Designing a minibinder for a charged and greasy patch on a bacterial methyltransferase

The chemical problem here is a mixed surface. Our target is a methyltransferase from a Bacteroidota bacterium, a member of a broad class of enzymes that transfer methyl groups, and the chain shown may be one domain of it. The site combines a helix rich in basic residues, a small hydrophobic patch flanked by acidic residues, and a loop with more basic character. A binder has to satisfy charge and grease side by side. Every structure and binding effect I describe is computed, not measured, and whether any of these designs really binds is unknown.

The target sequence: MTDFNSLYSKTHRKRFKKTLSVLNQHVTKDLSILDIGPENPLSFLMKEEGFTVTNTPTGIDLDYPEQWGDVLTPNYDVITAFEVLEHMVNPFTLLHNTNASLLVASVPLNVWFSPAYWNNTSDYDKHYHEFEARQFDFLLHKAGWEVVYSEKWKFFHNKIGIRPVLRRFFPSYYFVVAKRKHG

The binder is a 72-residue minibinder, and it starts as: SREEKIRKIMELGEELLKEGKISAKMVEKFPNAGFKLFMEELEEKGLDKLLSEEDKEEVLERFLEIARRRNQ

The predicted pose of the binder on its target:
């Protein structure tokens, strides 16, 4: 099981603010949101912002549809997936089988000079996908989603370093809003 | 002095919680994320340089305590 608290403890305050900004621009507060992954600091902040958020249960592995139980049974208006799909071996099946009409997601972007993130001490704290934006768009397309808004966002460290911008010091993120394709 | 530096930092911590810039409820439920967010605010204001590693631990524990008291 992925330790979402540990993952979000590595998250920058500016990314949280950016994520909430994207949500406020595209999602009204009365819409029901299924947020992929157990409750975590960002989902808590989404609720404090006024959004109606339900997280997927703890203790299940979403790569296995037989473990979903009733996770997708309610009619949610929106699926959110922030910095989580890259940790799934099989995000396609989850994204394809939801009946929400709107998807709001973010993933880190792979840069040509960085190796994939891989924590040897955890089977779940790994990037099984190092996405480029085109690859992520195509995943969403294959899963039945049409991207209607996207934005690349760079985080810059304020401290002076001796090396130029590298992915480890200047991570890039890809934010997407997508509509369900219906014919 | 050390005591004056810590007092200034804790005043910022209390202000951040009072203004809701950092959610006191979130800090109590997710202390590691709360600590990360507080340290990021200190770094932005240049105040992290005033603390030894030993002082950081004390400051973070007091920040958690303040957040818990605000939630009572």
């Amino acid at each position: 099981m992925t330790d979402f608290n540990s993952l979000y403890s590595k998250t920058h305050r500016k990314r949280f603010k950016k994520t909430l900004s994207v949500l406020n621009q595209h999602v009204t507060k009365d819409l029901s949101i299924l947020d992929i992954g157990p409750e975590n600091p960002l989902s808590f902040l989404m609720k404090e912002e006024g959004f109606t958020v339900t997280n997927t249960p703890t203790g299940i592995d979403l790569d296995y549809p037989e473990q979903w139980g009733d996770v997708l049974t309610p009619n949610y208006d929106v699926i959110t997936a922030f910095e989580v799909l890259e940790h799934m071996v099989n995000p396609f099946t989850l994204l394809h089988n939801t009946n929400a009409s709107l998807l709001v997601a973010s993933v880190p972007l792979n840069v040509w000079f960085s190796p994939a993130y891989w924590n040897n001490t955890s089977d779940y704290d790994k990037h099984y996908h190092e996405f480029e934006a085109r690859q992520f768009d195509f995943l969403l397309h294959k899963a039945g989603w049409e991207v209607v808004y996207s934005e690349k966002w760079k985080f810059f460290h304020n401290k002076i370093g001796i090396r130029p911008v590298l992915r480890r010091f200047f991570p890039s993120y890809y934010f997407v809003v997508a509509k369900r394709k219906h014919g | 002095s050390r005591e004056e530096k810590i007092r200034k930092i804790m005043e910022l911590g209390e202000e951040l919680l009072k203004e809701g810039k950092i959610s006191a409820k979130m800090v109590e439920k997710f202390p590691n994320a709360g600590f990360k967010l507080f340290m990021e605010e200190l770094e932005e204001k240049g105040l992290d340089k005033l603390l030894s590693e030993e002082d950081k631990e004390e400051v973070l524990e007091r920040f958690l305590e303040i957040a818990r008291r605000r939630n009572q």

On the target, the basic helix offers His12, Arg13 and Lys14. The hydrophobic patch is Pro41, Phe44 and Leu45, with Glu39 and Glu48 on either side in sequence. The loop carries His157 and Lys159. In the starting model, the binder's Met26 and Phe30 cover the hydrophobic patch, Lys29 pairs with Glu39, and Glu41 and Glu44 on the binder's third helix form salt bridges with Arg13.

We begin on the binder's second helix with K29Y. Introducing it is predicted to lower binding to the target, so the starting design stays the best. Lys29 makes a salt bridge with target Glu39 and lies against Phe44. Tyrosine is aromatic but carries no positive charge, so the likely cost is the pairing with Glu39; the model does not place the new ring reliably.

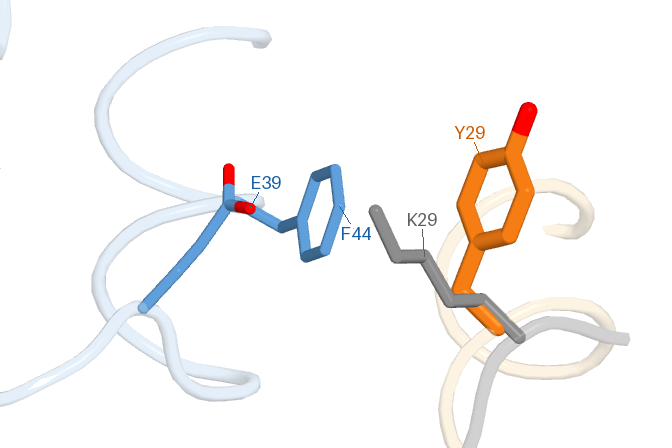
Close-up of K29Y, with the old side chain in gray, the new one in orange, and the target's Glu39 and Phe44 in blue. Each close-up shows one of several predicted models, with close polar atoms joined by dashes; the text follows the consensus of the predictions, so the two can differ.

The next variant is K29M/K36Y/E41D, with a predicted affinity loss against the best design so far, which is kept. Methionine again removes the charge facing Glu39. Lys36, on helix 3, has only marginal contact with the target's Ser9 to Thr11 stretch, while Glu41 pairs with Arg13, and aspartate keeps that charge on a shorter side chain. The lost charge at 29 may contribute, but the three substitutions cannot be separated.

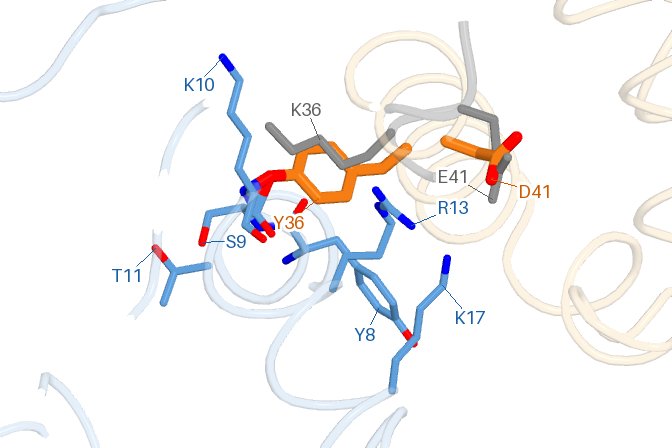
Close-up of K36Y and E41D, near target residues including Ser9, Thr11 and Arg13.

With K25V, also on helix 2, binding is predicted to come out weaker than for the best design so far, and the substitution is dropped. Lys25 rests against the target's Phe44. Valine is hydrophobic but much shorter, so it probably covers less of that ring.

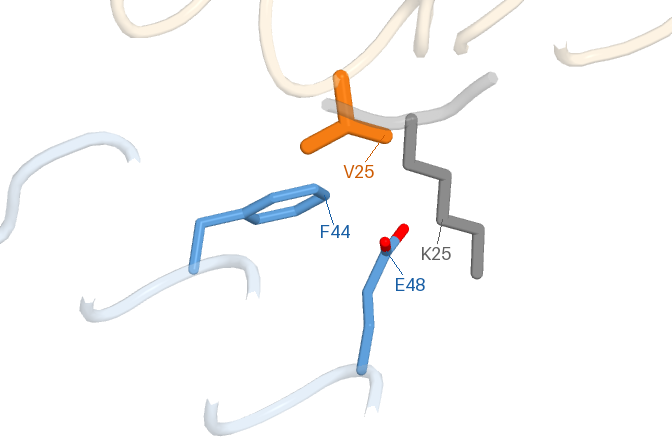
Close-up of K25V, with the target's Phe44 and Glu48.

Now the loop before helix 2, and S23P. Introducing it is predicted to lower binding to the target, and the starting design still stands. Ser23 hydrogen-bonds to target Glu48. Proline has no polar side chain to replace the serine hydroxyl, which plausibly accounts for the loss.

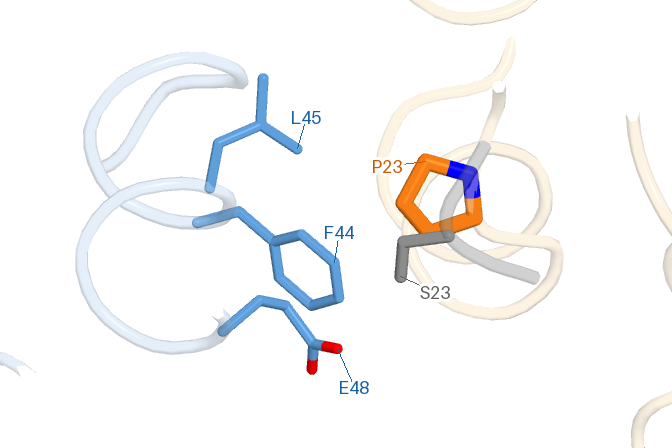
Close-up of S23P, with the target's Phe44, Leu45 and Glu48.

The variant F30A/N32Q/E41W has a predicted affinity loss, and none of it is carried forward. Phe30 sits in the loop after helix 2 and covers Glu39, Asn40, Pro41 and Phe44. Asn32 has no lasting contact, and Glu41 holds Arg13. Alanine gives up most of the hydrophobic surface and tryptophan gives up a charge, so either could be costly; the combination does not say which matters more.

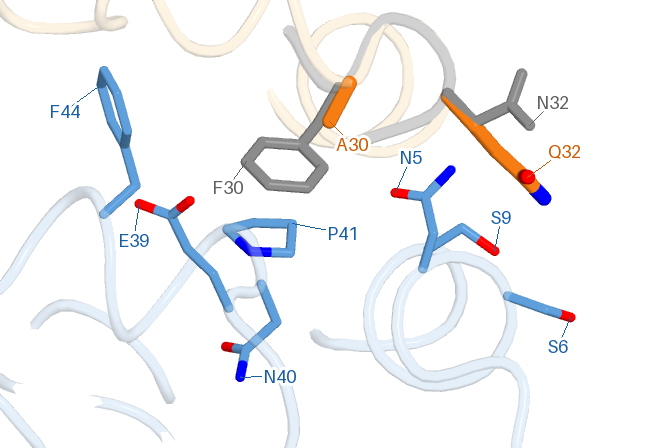
Close-up of F30A and N32Q, laid onto the earlier design's pose, with target residues including Glu39, Pro41 and Phe44.

With E40V/E44Q/D48Q, binding is predicted to come out weaker than for the best design so far, which remains the start. On helix 3, the side chain of Glu40 hydrogen-bonds to the backbone of target Arg13, and Glu44 pairs with that residue's charge. Asp48, in the following loop, has no steady contact. All three substitutions remove negative charge, which is a poor match for a basic helix, though their shares are unknown.

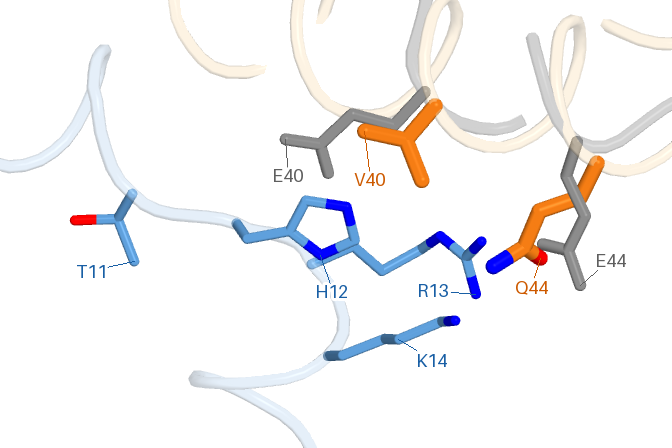
Close-up of E40V and E44Q, laid onto the earlier design's pose, with the target's Thr11, His12, Arg13 and Lys14.

Back to position 29, this time with K29R. Introducing it is predicted to raise binding to the target, and it becomes part of the best design so far. Arg29 keeps both the salt bridge with Glu39 and the contact with Phe44. Elsewhere, the binder's Lys36 now settles against Thr11. Arginine preserves the positive charge that tyrosine and methionine lack, which probably explains why it is tolerated; why it improves on lysine is less clear from the contacts.

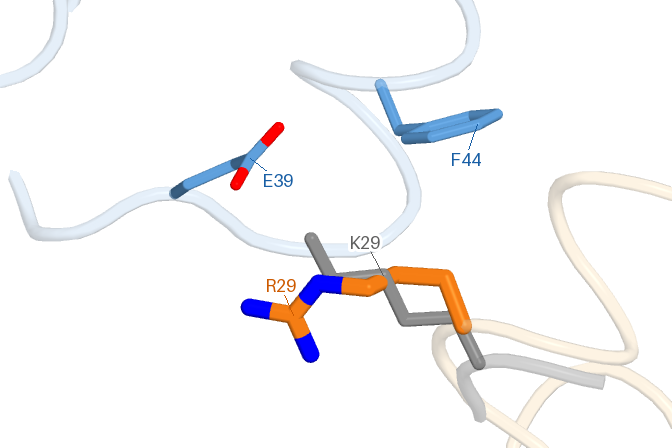
Close-up of K29R, with the target's Glu39 and Phe44.

On helix 4 we have K56I, a variant with a large predicted affinity loss. The arginine design is kept. Lys56 lies against target Phe4, at the edge of the site. Isoleucine is hydrophobic too, but shorter and uncharged, and the model gives it no dependable position. The size of the drop is more than this one contact readily explains.

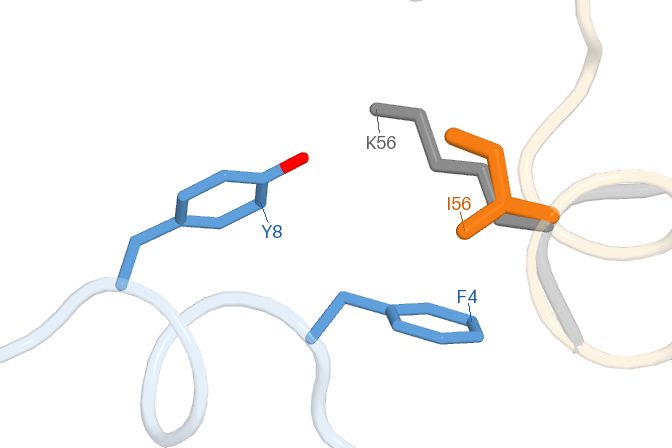
Close-up of K56I, laid onto the earlier design's pose, with the target's Phe4 and Tyr8.

With S23K/N32V/E44D, binding is predicted to come out far weaker than for the best design so far, and all three are set aside. Ser23 hydrogen-bonds to Glu48, Asn32 now touches Leu7, and Glu44 pairs with both Arg13 and Lys14. Lysine could in principle attract Glu48, and aspartate keeps its charge, so charge alone does not explain the result. The shorter reach of aspartate is one possible factor.

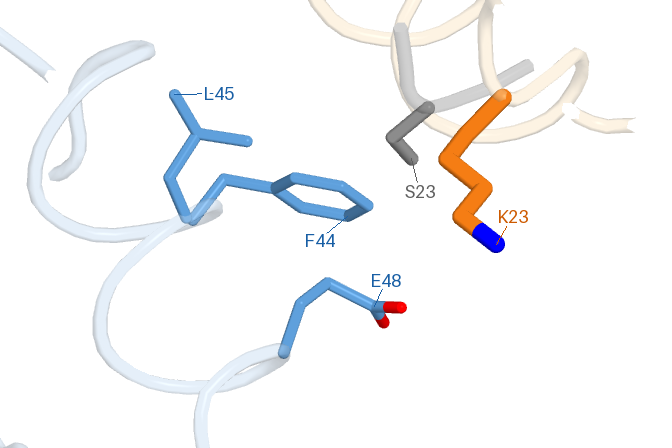
Close-up of S23K, with the target's Phe44, Leu45 and Glu48.

The loop after helix 3 gives us K49E. Introducing it is predicted to raise binding to the target, and it is carried forward. Neither Lys49 nor Glu49 has a steady target contact. The model does gain a hydrogen bond between the binder's Glu43 and target His157. A more negative binder may suit this basic neighborhood, but the contacts do not establish that.

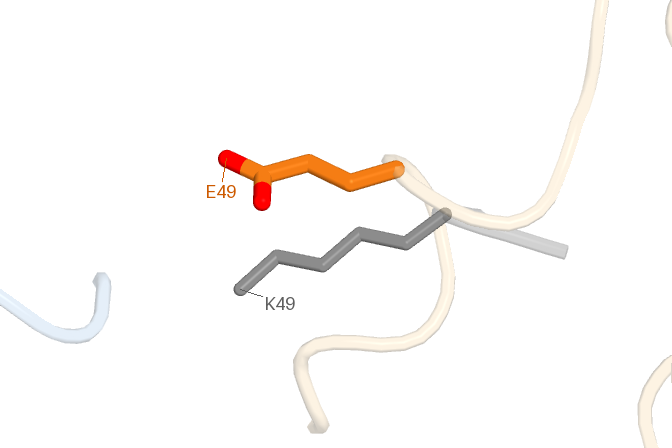
Close-up of K49E, where no target residue is close enough to be drawn.

The variant S23F/F30L/E43Q has a large predicted affinity loss, and the best design so far is unchanged. The three old side chains serve different places: Ser23 bonds to Glu48, Phe30 covers the hydrophobic patch, and Glu43 reaches His157 and Lys159. Leucine stays hydrophobic but loses the aromatic ring, while glutamine loses the charge near Lys159. Both are plausible costs, not separable ones.

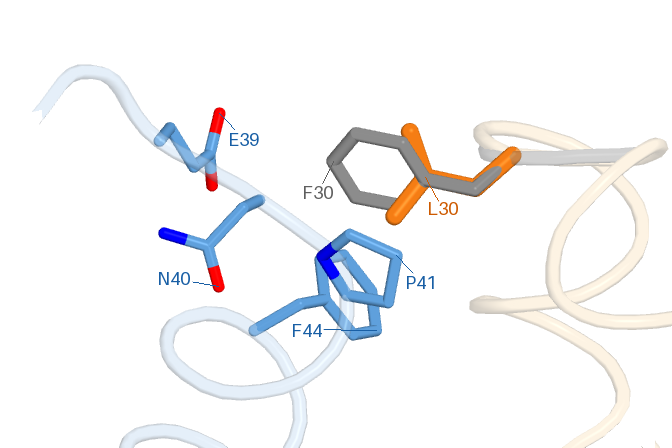
Close-up of F30L, laid onto the earlier design's pose, with the target's Glu39, Asn40, Pro41 and Phe44.

With K36G, binding is predicted to come out far weaker than for the best design so far, so Lys36 stays. Lysine's contact with Thr11 disappears, although the glycine backbone gains a hydrogen bond to Arg13 and Glu40 now lies against Arg13. Other binder contacts go: Met26 with Pro41, Leu37 with Thr11, and the Glu40 hydrogen bond to His12. Glycine has no side chain and tends to loosen helices, which may be why the damage spreads.

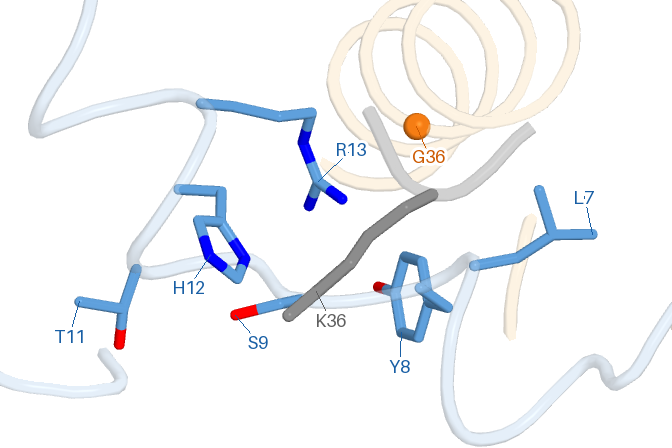
Close-up of K36G, with target residues including Thr11, His12 and Arg13.

Staying on helix 3, we try K36N/E40S/E41Q. Introducing them is predicted to lower binding to the target by a large margin, and none is kept. Lys36 touches Thr11, Glu40 hydrogen-bonds to His12 and to the backbone of Arg13, and Glu41 forms a salt bridge with Arg13. The replacements are still polar, but two negative charges are gone, a likely handicap beside Arg13.

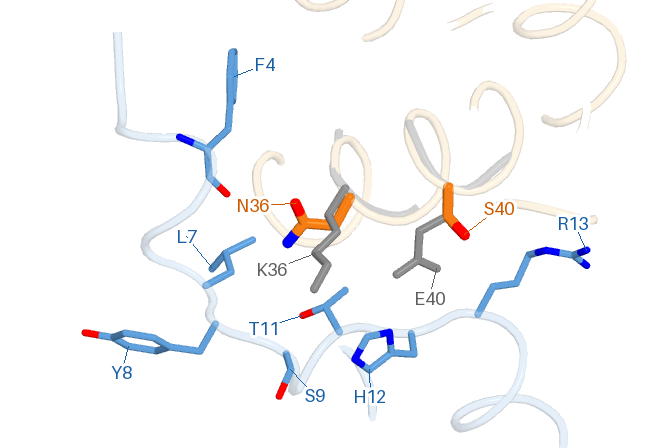
Close-up of K36N and E40S, laid onto the earlier design's pose, with target residues including Thr11, His12 and Arg13.

The variant E43D/E57K/L60R has a predicted affinity gain and becomes the best design so far. Asp43 keeps the hydrogen bond to His157 and turns a looser contact with Lys159 into a salt bridge. Positions 57 and 60, on helix 4, have no steady target contact before or after. The new charge pairing may help, but the trial does not isolate it from the other two substitutions.

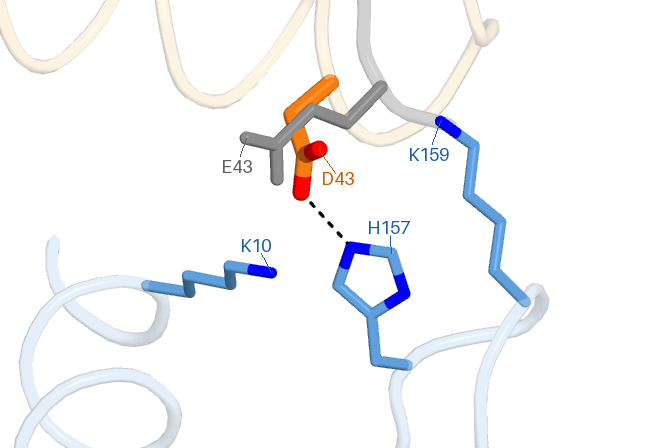
Close-up of E43D, with the target's Lys10, His157 and Lys159.

With R29G/F30N/E40Y, binding is predicted to come out far weaker than for the best design so far, which is retained. Arg29 holds Glu39, Phe30 covers the hydrophobic patch, and Glu40 contacts His12 and the backbone of Arg13. Glycine removes a charge and asparagine swaps grease for polarity, so the loss is unsurprising, though it cannot be divided among the three.

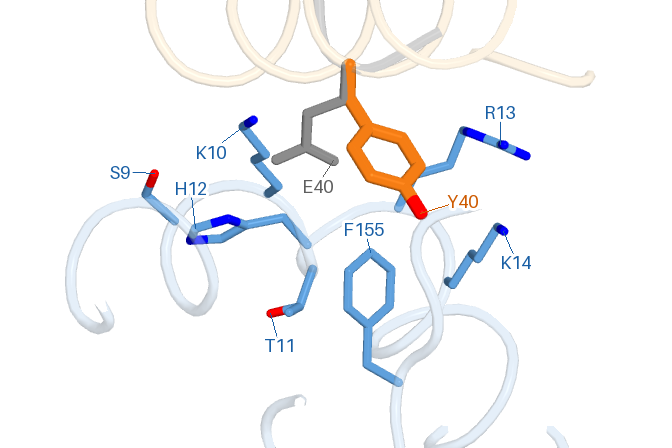
Close-up of E40Y, laid onto the earlier design's pose, with target residues including His12, Arg13 and Lys14.

Next is K25E/D43Q/E44D. Introducing them is predicted to lower binding to the target by a large margin, and they are not carried forward. Lys25 lies on Phe44, Asp43 pairs with Lys159, and Glu44 pairs with Arg13 and Lys14. Glutamine cannot keep the charge pairing at 43, a probable cost, but the other two substitutions may weigh as much.

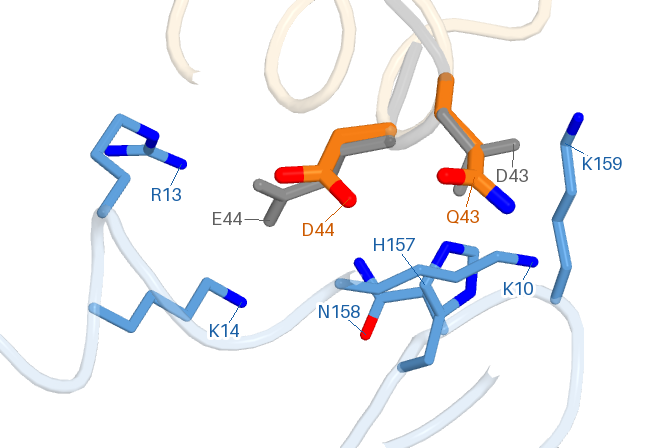
Close-up of E44D and D43Q, laid onto the earlier design's pose, with target residues including Arg13, Lys14, His157 and Lys159.

Finally, F30M on its own, a variant with a large predicted affinity loss. Phe30 touches Glu39, Asn40, Pro41 and Phe44. Methionine is also hydrophobic and of fair size, so grease alone does not seem to be enough; the flat aromatic ring is probably what this pocket of contacts rewards.

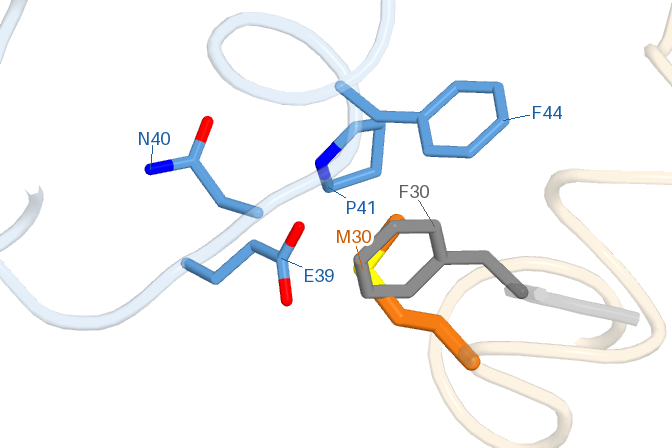
Close-up of F30M, with the target's Glu39, Asn40, Pro41 and Phe44.

The overall best is therefore the start plus K29R, K49E, E43D, E57K and L60R, predicted to bind far better than the start, with a confidently modelled interface.

Its sequence: SREEKIRKIMELGEELLKEGKISAKMVERFPNAGFKLFMEELDEKGLDELLSEEDKKEVRERFLEIARRRNQ

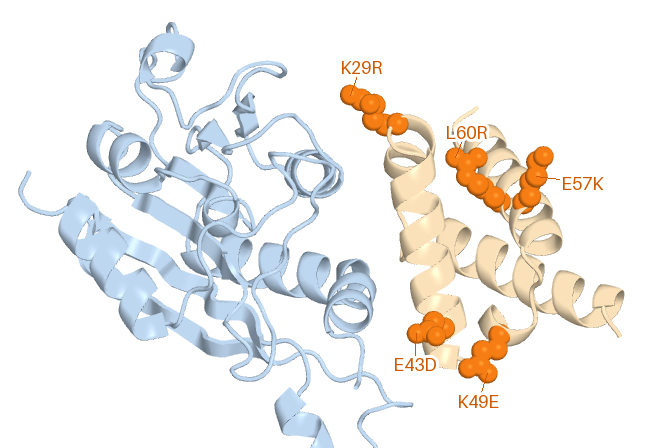
The whole final complex, with the target in pale blue, the binder in pale orange, and the side chains that differ from the start as orange spheres.

So what does this target want? The predictions favor an aromatic phenylalanine at position 30, over the hydrophobic patch; methionine alone is far worse, and alanine, leucine and asparagine all appear in losing combinations. Beside it, position 29 wants a positive charge for Glu39, with arginine preferred to lysine. Position 25 favors lysine over the shorter valine, and Met26 adds cover on Pro41, Phe44 and Leu45, though it was never varied. At 23, a small polar serine suits Glu48, and proline is a poor substitute.

Along helix 3, the predictions favor acidic side chains at 40, 41 and 44, facing the basic helix. That lesson is tentative, because every change there came in a group, and aspartate at 41 or 44 appeared only in losing sets. Position 43 seems to want an acid near His157 and Lys159, with aspartate in a winning group and glutamine only in losing ones. Keep lysine at 36 and 56, where glycine and isoleucine, respectively, are each far worse alone. Above all, avoid stripping charge from the paired positions or trading away the ring at 30. The gain at 49 is a reminder that a residue without direct contact can still matter, for reasons the model leaves open.